Editing a nanobody against a Kribbella SMI1/KNR4 family protein

The target, an SMI1/KNR4 family protein from Kribbella, or possibly one domain of it: MNDSTMDKVFDRLLSRGVSKSEFRGCSPQEIGEIKARQGVSAIPGEYLCYLQHIGRGAGSFQKGTDAYYPNVLDLKEAAEELLEENGSKIVLGPKSLVFEMHQGYEFAWFPDVETNRPAVNWYSEVSGDEIKEWPSLPAYLMYRLRGG

The starting nanobody, numbered sequentially along its chain: QVQLQESGGGLVQAGGSLRLSCAASGRTDSLKSMGWFRQAPGKEREFVATIFWSSGATYYTDSVKGRFTISRDNAKNTVYLQMNSLKPDDTAVYYCAAAERVSFRYGLQDRYDYWGQGTQVTVSS

Predicted starting complex, target first:
Amino acid sequence: MNDSTMDKVFDRLLSRGVSKSEFRGCSPQEIGEIKARQGVSAIPGEYLCYLQHIGRGAGSFQKGTDAYYPNVLDLKEAAEELLEENGSKIVLGPKSLVFEMHQGYEFAWFPDVETNRPAVNWYSEVSGDEIKEWPSLPAYLMYRLRGG
Amino acid sequence: QVQLQESGGGLVQAGGSLRLSCAASGRTDSLKSMGWFRQAPGKEREFVATIFWSSGATYYTDSVKGRFTISRDNAKNTVYLQMNSLKPDDTAVYYCAAAERVSFRYGLQDRYDYWGQGTQVTVSS
Repeated sequence: MNDSTMDKVFDRLLSRGVSKSEFRGCSPQEIGEIKARQGVSAIPGEYLCYLQHIGRGAGSFQKGTDAYYPNVLDLKEAAEELLEENGSKIVLGPKSLVFEMHQGYEFAWFPDVETNRPAVNWYSEVSGDEIKEWPSLPAYLMYRLRGG
Repeated sequence: QVQLQESGGGLVQAGGSLRLSCAASGRTDSLKSMGWFRQAPGKEREFVATIFWSSGATYYTDSVKGRFTISRDNAKNTVYLQMNSLKPDDTAVYYCAAAERVSFRYGLQDRYDYWGQGTQVTVSS
């Protein structure tokens, strides 16, 4: 099992041609807005690091995916509407945070932001309730960045 | 239960600007997003731009990015489309649309619950 860190994620972005000047972080006020709109009282440390460094963008990273402020403010509500539309039995719950959605049919979330290092769950309407899981945010992001 | 009224269309020379408005009336407190589609003669209606009401997040089709700006005035229940650097290819009837849902499939017409009657924009060369 590889134990990836956010530093490794940032190094991988740089090695793939994203310049440091393209990292756009969130302000504390913007992070507070994310907490409020996602209905959570905490931000996991690795996601906080993500938000502080690339929460508003990182060049072409995640083009075609909605993950950045202000888009992230709407993702939990949109994920709940997608699950309802598809008749899913998945319930996101009050401690969940949806941090990524691809073109309105796939999304990733932390099931419990109060866990020290929460897992990442992933839903696609193609696969339905047979979700995928990664042990952490850096593991998920490194998976996304492999083979690029 | 929601009525949408567009205004601001007209004739403009290429390179010019227009500002479209769409006023919502009726039971507007259920609206979650508003946006614009357009339909050129002989073509299908296509997505232009949308704004999510609560967050203010905006989304655009690629051909208008950098030239068009969608914005809102919450007090007036109105959205605007500022269209700069207009091209003859922008000639179309522009329709306002509104939805009672948050969907990141915002380019699909079936995601919108209410539609205006349209306003003509003609860009001459």

All structures and outcomes here come from computation, not from an assay.

Does editing the binder's lysine 32 to tyrosine and serine 55 to aspartate retain, exceed or fall short of the binding of the baseline, the best design so far? Prediction: it falls far short, and the edits are dropped. In CDR1, Lys32 forms a salt bridge with target Glu77; in CDR2, Ser55 lies against target Leu73 and hydrogen-bonds to Asp74. The mutant has no reliable pose. Losing a positive charge and adding a negative one beside this acidic helix could both hurt.

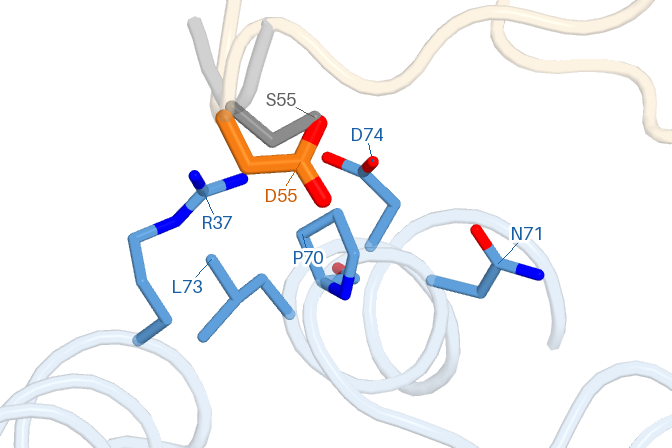
Serine 55 to aspartate, overlaid on the earlier pose near target Leu73 and Asp74, with the old side chain gray, the new one orange and target residues blue. Only one of the repeated predictions is pictured each time, with dashes for its possible hydrogen bonds; only those that persist from model to model count as bonds in the text.

If we change lysine 32 to valine, serine 54 to valine and arginine 111 to tryptophan, should the binder improve? Prediction: no, expect a steep decline, so the baseline stays. The original residues form salt bridges with target Glu77 and Glu85 and, through Ser54, a hydrogen bond to Arg37. The replacements are poorly suited to these charged partners, though without a dependable pose no single edit can be blamed.

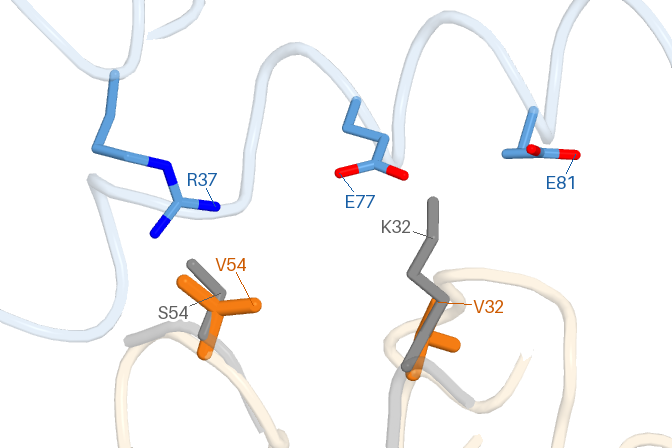
Serine 54 to valine and lysine 32 to valine, with target Arg37, Glu77 and Glu81.

What is the binding outcome of phenylalanine 104 to methionine with glycine 107 to asparagine, both in CDR3? Prediction: improved binding, and both edits enter the baseline. Binder Met104 keeps the ring's contacts with target Asp66, Leu75, Ala78 and Met101, losing the one with Asp74. A flexible side chain may fit this partly hydrophobic patch better. Position 107 has no steady contact either way, but may share the credit by shaping the loop.

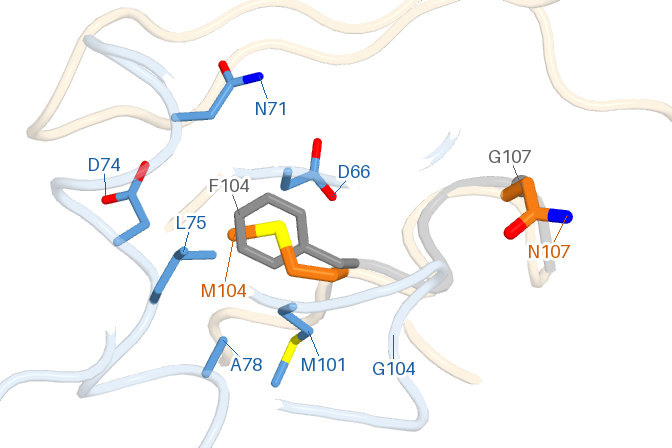
Phenylalanine 104 to methionine and glycine 107 to asparagine, with target Asp66, Leu75, Ala78 and Met101.

What is the verdict on valine 102 to threonine, arginine 105 to leucine and arginine 111 to valine? Prediction: strongly detrimental, and none is kept. Binder Val102 rests against target Glu77 and Ala78. Arg105 touches target Gly104, hydrogen-bonds to its backbone and pairs with Glu125, while Arg111 pairs with Glu85. The mutant cannot be placed confidently, plausibly because two salt bridges disappear together.

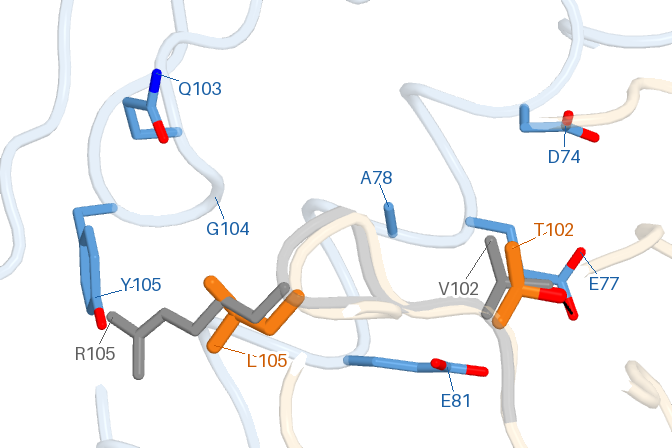
Arginine 105 to leucine and valine 102 to threonine, with target Glu77, Ala78 and Gly104.

Is the mutant with glutamine 109 to glutamate, aspartate 110 to glutamate and arginine 111 to lysine an improvement? Prediction: yes, and it becomes the baseline. Lys111 preserves the salt bridge to target Glu85, while binder positions 109 and 110 have no steady target contact before or after. The contacts do not explain the gain.

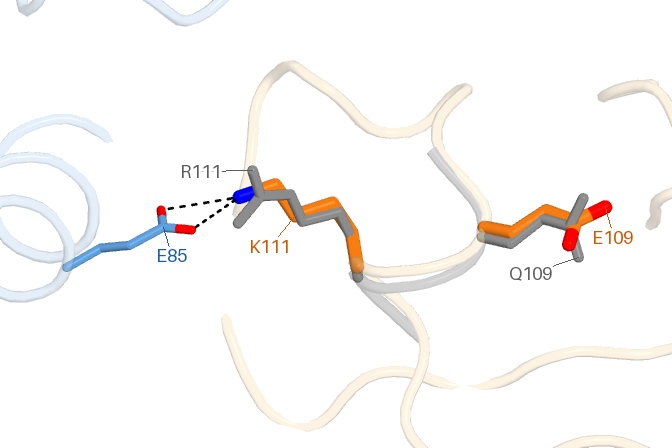
Arginine 111 to lysine and glutamine 109 to glutamate, with target Glu85.

Does tyrosine 59 to valine with arginine 105 to alanine retain, exceed or fall short of the baseline's binding? Prediction: it roughly retains it, and the baseline stands. Tyr59 in CDR2 lies against target Asn71, whereas valine only grazes Asn71 and Asp66. Ala105 gives up the Glu125 salt bridge and just brushes target Gln103 and Gly104. Neither long side chain appears essential in this design.

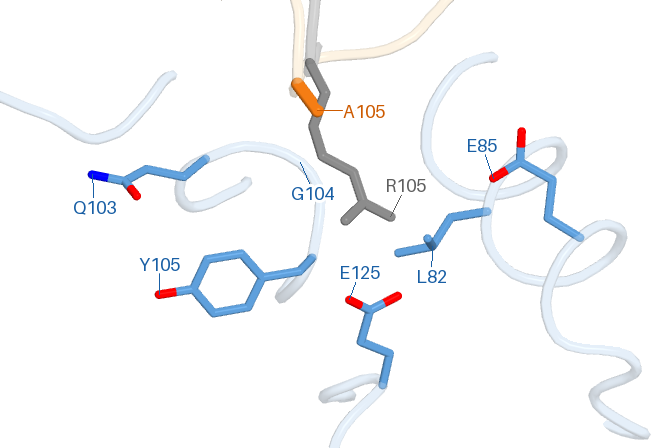
Arginine 105 to alanine, with target Gln103, Gly104 and Glu125.

Should we expect improvement from lysine 32 to leucine and serine 54 to glutamate? Prediction: no, expect a large decline, and both are discarded. Glutamate could in principle replace the serine's hydrogen bond to target Arg37 with a salt bridge, but leucine cannot pair with Glu77. No trustworthy pose emerges, and the loss of Lys32 is again a suspect.

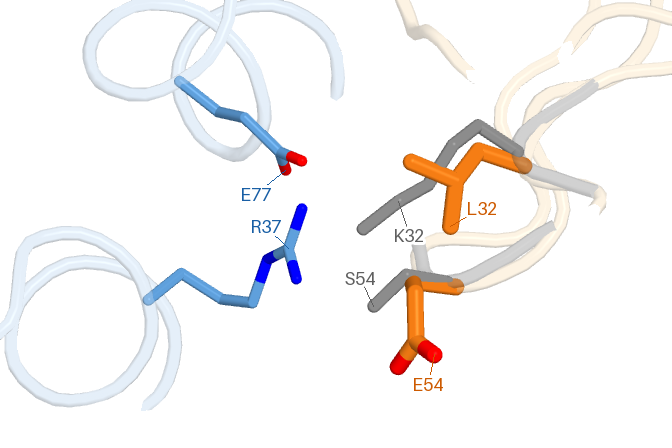
Lysine 32 to leucine and serine 54 to glutamate, overlaid on the earlier pose with target Arg37 and Glu77.

How does tyrosine 106 to valine affect binding? Prediction: binding improves, and the edit joins the baseline. Neither residue at this CDR3 position steadily touches the target, yet CDR2 contacts shift. Binder Ala57 now meets target Asn71, and Tyr59 trades its packing on Asn71 for packing and a hydrogen bond with Asp66. The smaller side chain may let the binder settle differently.

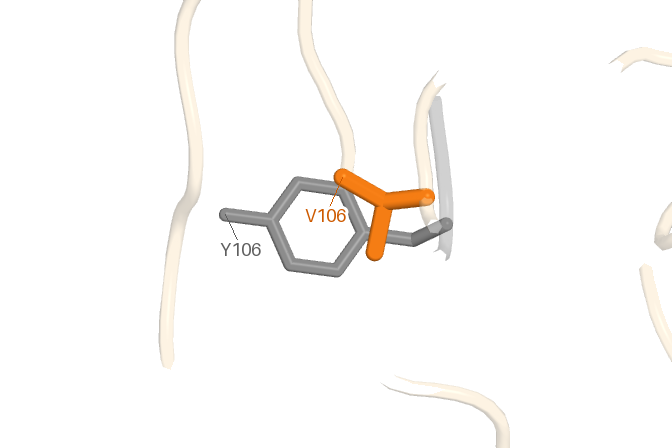
Tyrosine 106 to valine, with no target residue close enough to draw.

What is the verdict on arginine 105 to glycine? Prediction: highly detrimental, so arginine stays. Its contacts with target Gly104 and Glu125 give way to an uncertain pose. Since alanine was tolerated earlier, the lost charge may not be the whole story: glycine may loosen CDR3, or the present baseline may depend more on this arginine.

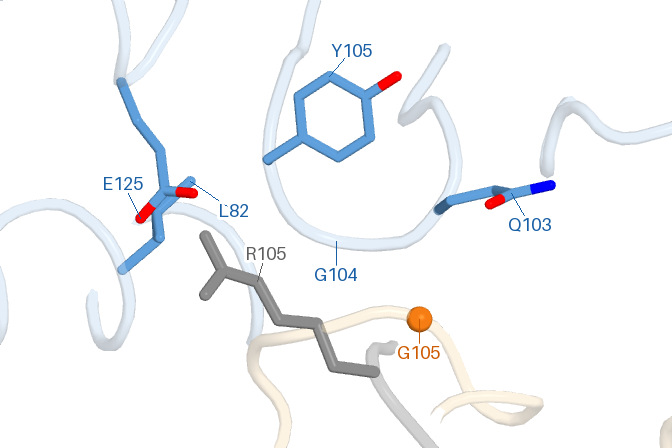
Arginine 105 to glycine, with target Gly104 and Glu125.

Is aspartate 29 to phenylalanine an improvement? Prediction: no, it is on par and is not adopted. This CDR1 position makes no lasting target contact with either side chain, so the added ring apparently finds nothing to pack against.

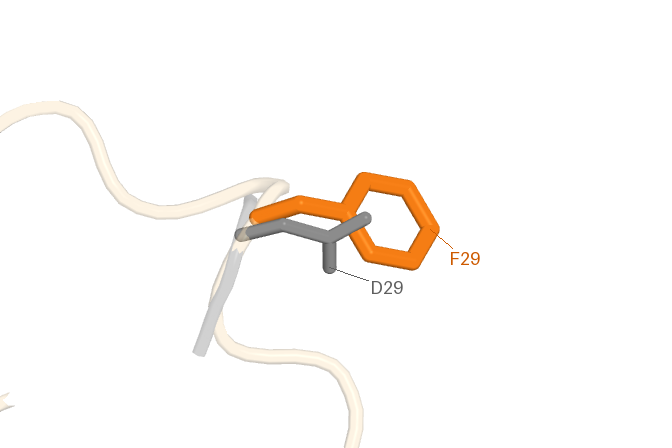
Aspartate 29 to phenylalanine, with no target residue within drawing range.

Does tyrosine 59 to phenylalanine with lysine 111 to histidine match, exceed or fall short of the baseline? Prediction: it falls short and is set aside. Lacking the hydroxyl, Phe59 loses hydrogen bonds to target Asp66 and Asn71 and simply rests against Asn71. Histidine, usually neutral, offers target Glu85 a hydrogen bond in place of a salt bridge. Either loss could explain the decline.

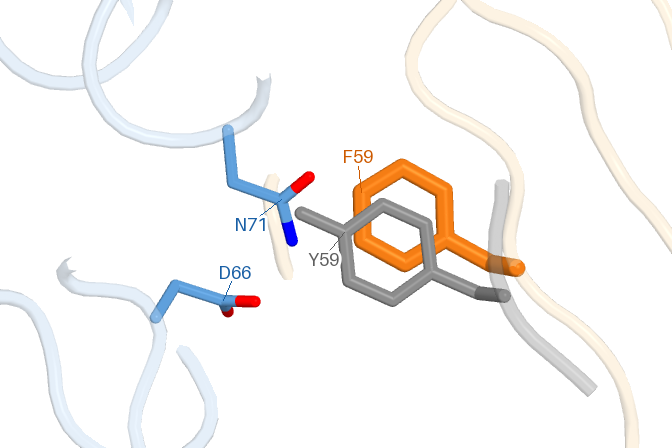
Tyrosine 59 to phenylalanine, with target Asp66 and Asn71.

If we change serine 30 to threonine, should the binder improve? Prediction: no, expect no meaningful change, so serine remains. Neither residue engages the target steadily, and an extra methyl group at this CDR1 position seems to matter little.

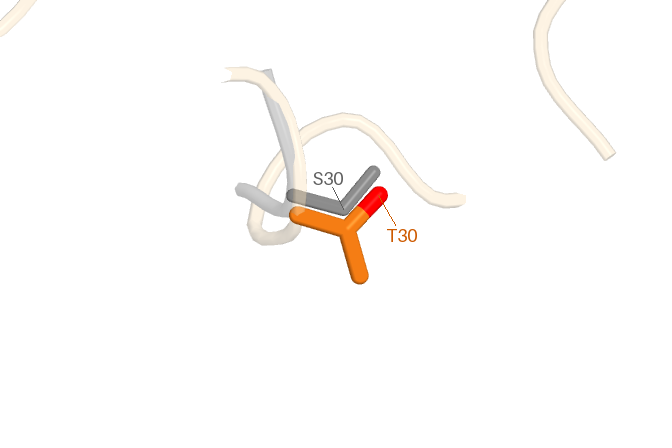
Serine 30 to threonine, with no target residue near enough to show.

What is the binding outcome of phenylalanine 52 to alanine with tyrosine 59 to phenylalanine? Prediction: greatly impaired binding, and the baseline holds. The Phe52 ring lies against target Asp74, which alanine scarcely reaches. Phe59 loses both hydrogen bonds and only skims target Asp66 and Asn71. Weakening two CDR2 supports at once probably accounts for the drop.

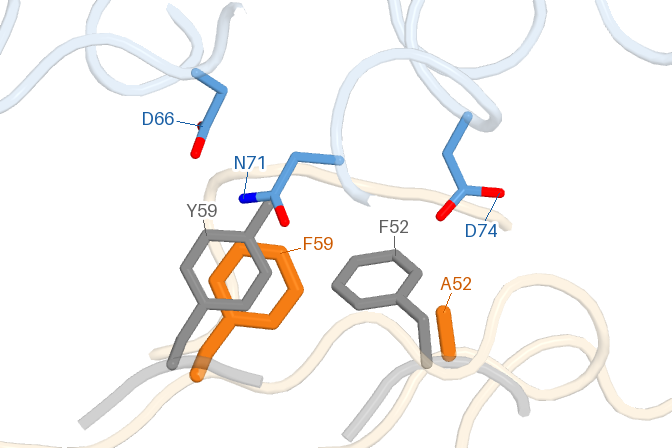
Tyrosine 59 to phenylalanine and phenylalanine 52 to alanine, with target Asp66, Asn71 and Asp74.

What is the verdict on lysine 32 to arginine, serine 54 to phenylalanine and arginine 105 to leucine? Prediction: severely detrimental, and all are dropped. Position 32 keeps its charge, but Phe54 cannot reproduce the serine's hydrogen bond to target Arg37, nor Leu105 the salt bridge to Glu125. With no credible pose, their effects cannot be separated.

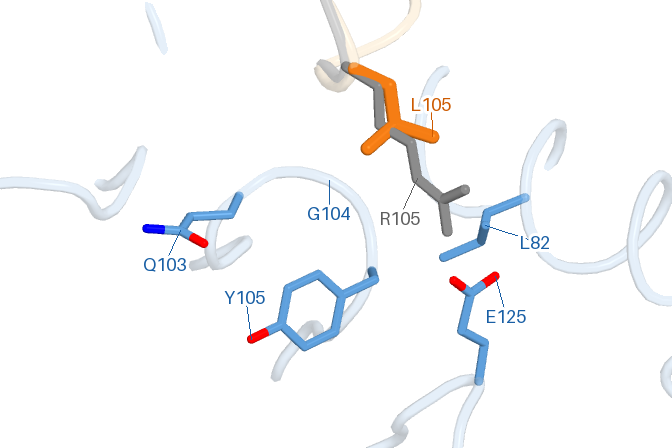
Arginine 105 to leucine, overlaid on the earlier pose with target Gly104 and Glu125.

Is the mutant with lysine 32 to arginine, tyrosine 59 to isoleucine and arginine 101 to asparagine an improvement? Prediction: no, it is a long step backward and is not kept. Arg32 still pairs with target Glu77 but comes close to target Arg37, which may repel it. Ile59 loses the hydrogen bonds and hardly meets Asn71. Binder Asn101 touches target Glu81 as arginine did, and a new salt bridge from binder Arg105 to Glu85 evidently does not compensate.

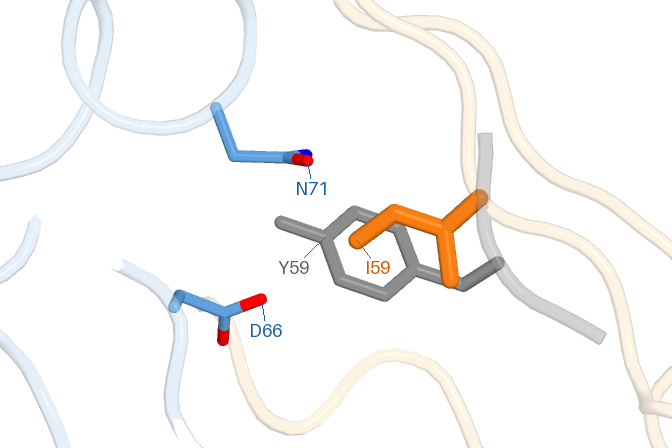
Tyrosine 59 to isoleucine, with target Asp66 and Asn71.

Does serine 54 to tryptophan retain, exceed or fall short of the baseline's binding? Prediction: it about retains it, and serine stays. The hydrogen bond to target Arg37 is replaced by packing against that residue, apparently an even trade. This tolerance suggests that the accompanying edits mattered in the earlier mutants involving position 54.

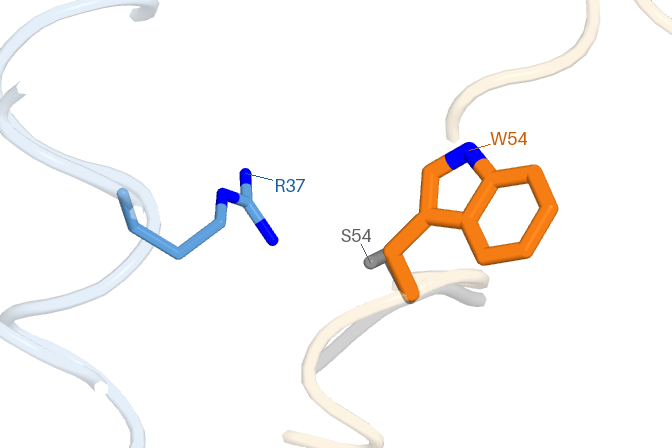
Serine 54 to tryptophan, with target Arg37.

The best design overall carries Met104, Val106, Asn107, Glu109, Glu110 and Lys111, all in CDR3. It has a confident modelled interface and is predicted to bind far better than the start.

Its sequence: QVQLQESGGGLVQAGGSLRLSCAASGRTDSLKSMGWFRQAPGKEREFVATIFWSSGATYYTDSVKGRFTISRDNAKNTVYLQMNSLKPDDTAVYYCAAAERVSMRVNLEEKYDYWGQGTQVTVSS

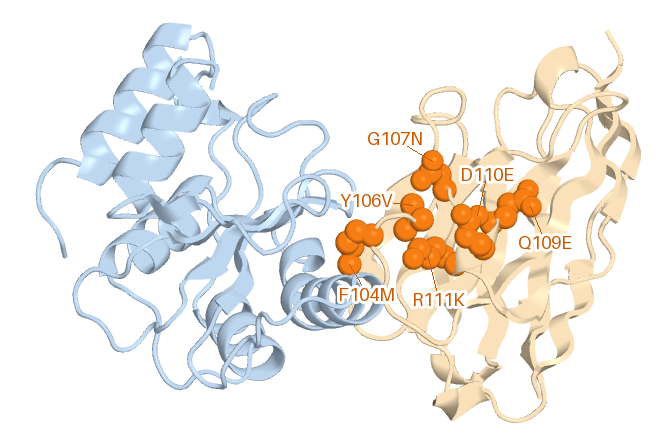
The final complex, with the target pale blue, the binder pale orange and side chains that differ from the start as orange spheres.

The predictions favor positive charges facing this target's acidic residues: binder Lys32 for Glu77, Lys111 for Glu85 and Arg105 for Glu125. Between them, they favor hydrophobic packing, with Val102 against target Glu77 and Ala78, and Met104 against Leu75, Ala78 and Met101. Valine is preferred to tyrosine at 106, apparently for an indirect reason. In CDR2, they favor Phe52 and Ser55 against target Asp74, and the Tyr59 hydroxyl for Asp66 and Asn71. Positions 29, 30 and 54 show some latitude.

The predictions argue against glycine at 105 and, less directly because these edits came in combinations, against replacing Lys32 even with arginine, putting an acid at 55, shrinking Phe52, removing the charge at 111, or losing the Tyr59 hydroxyl once it engages Asp66.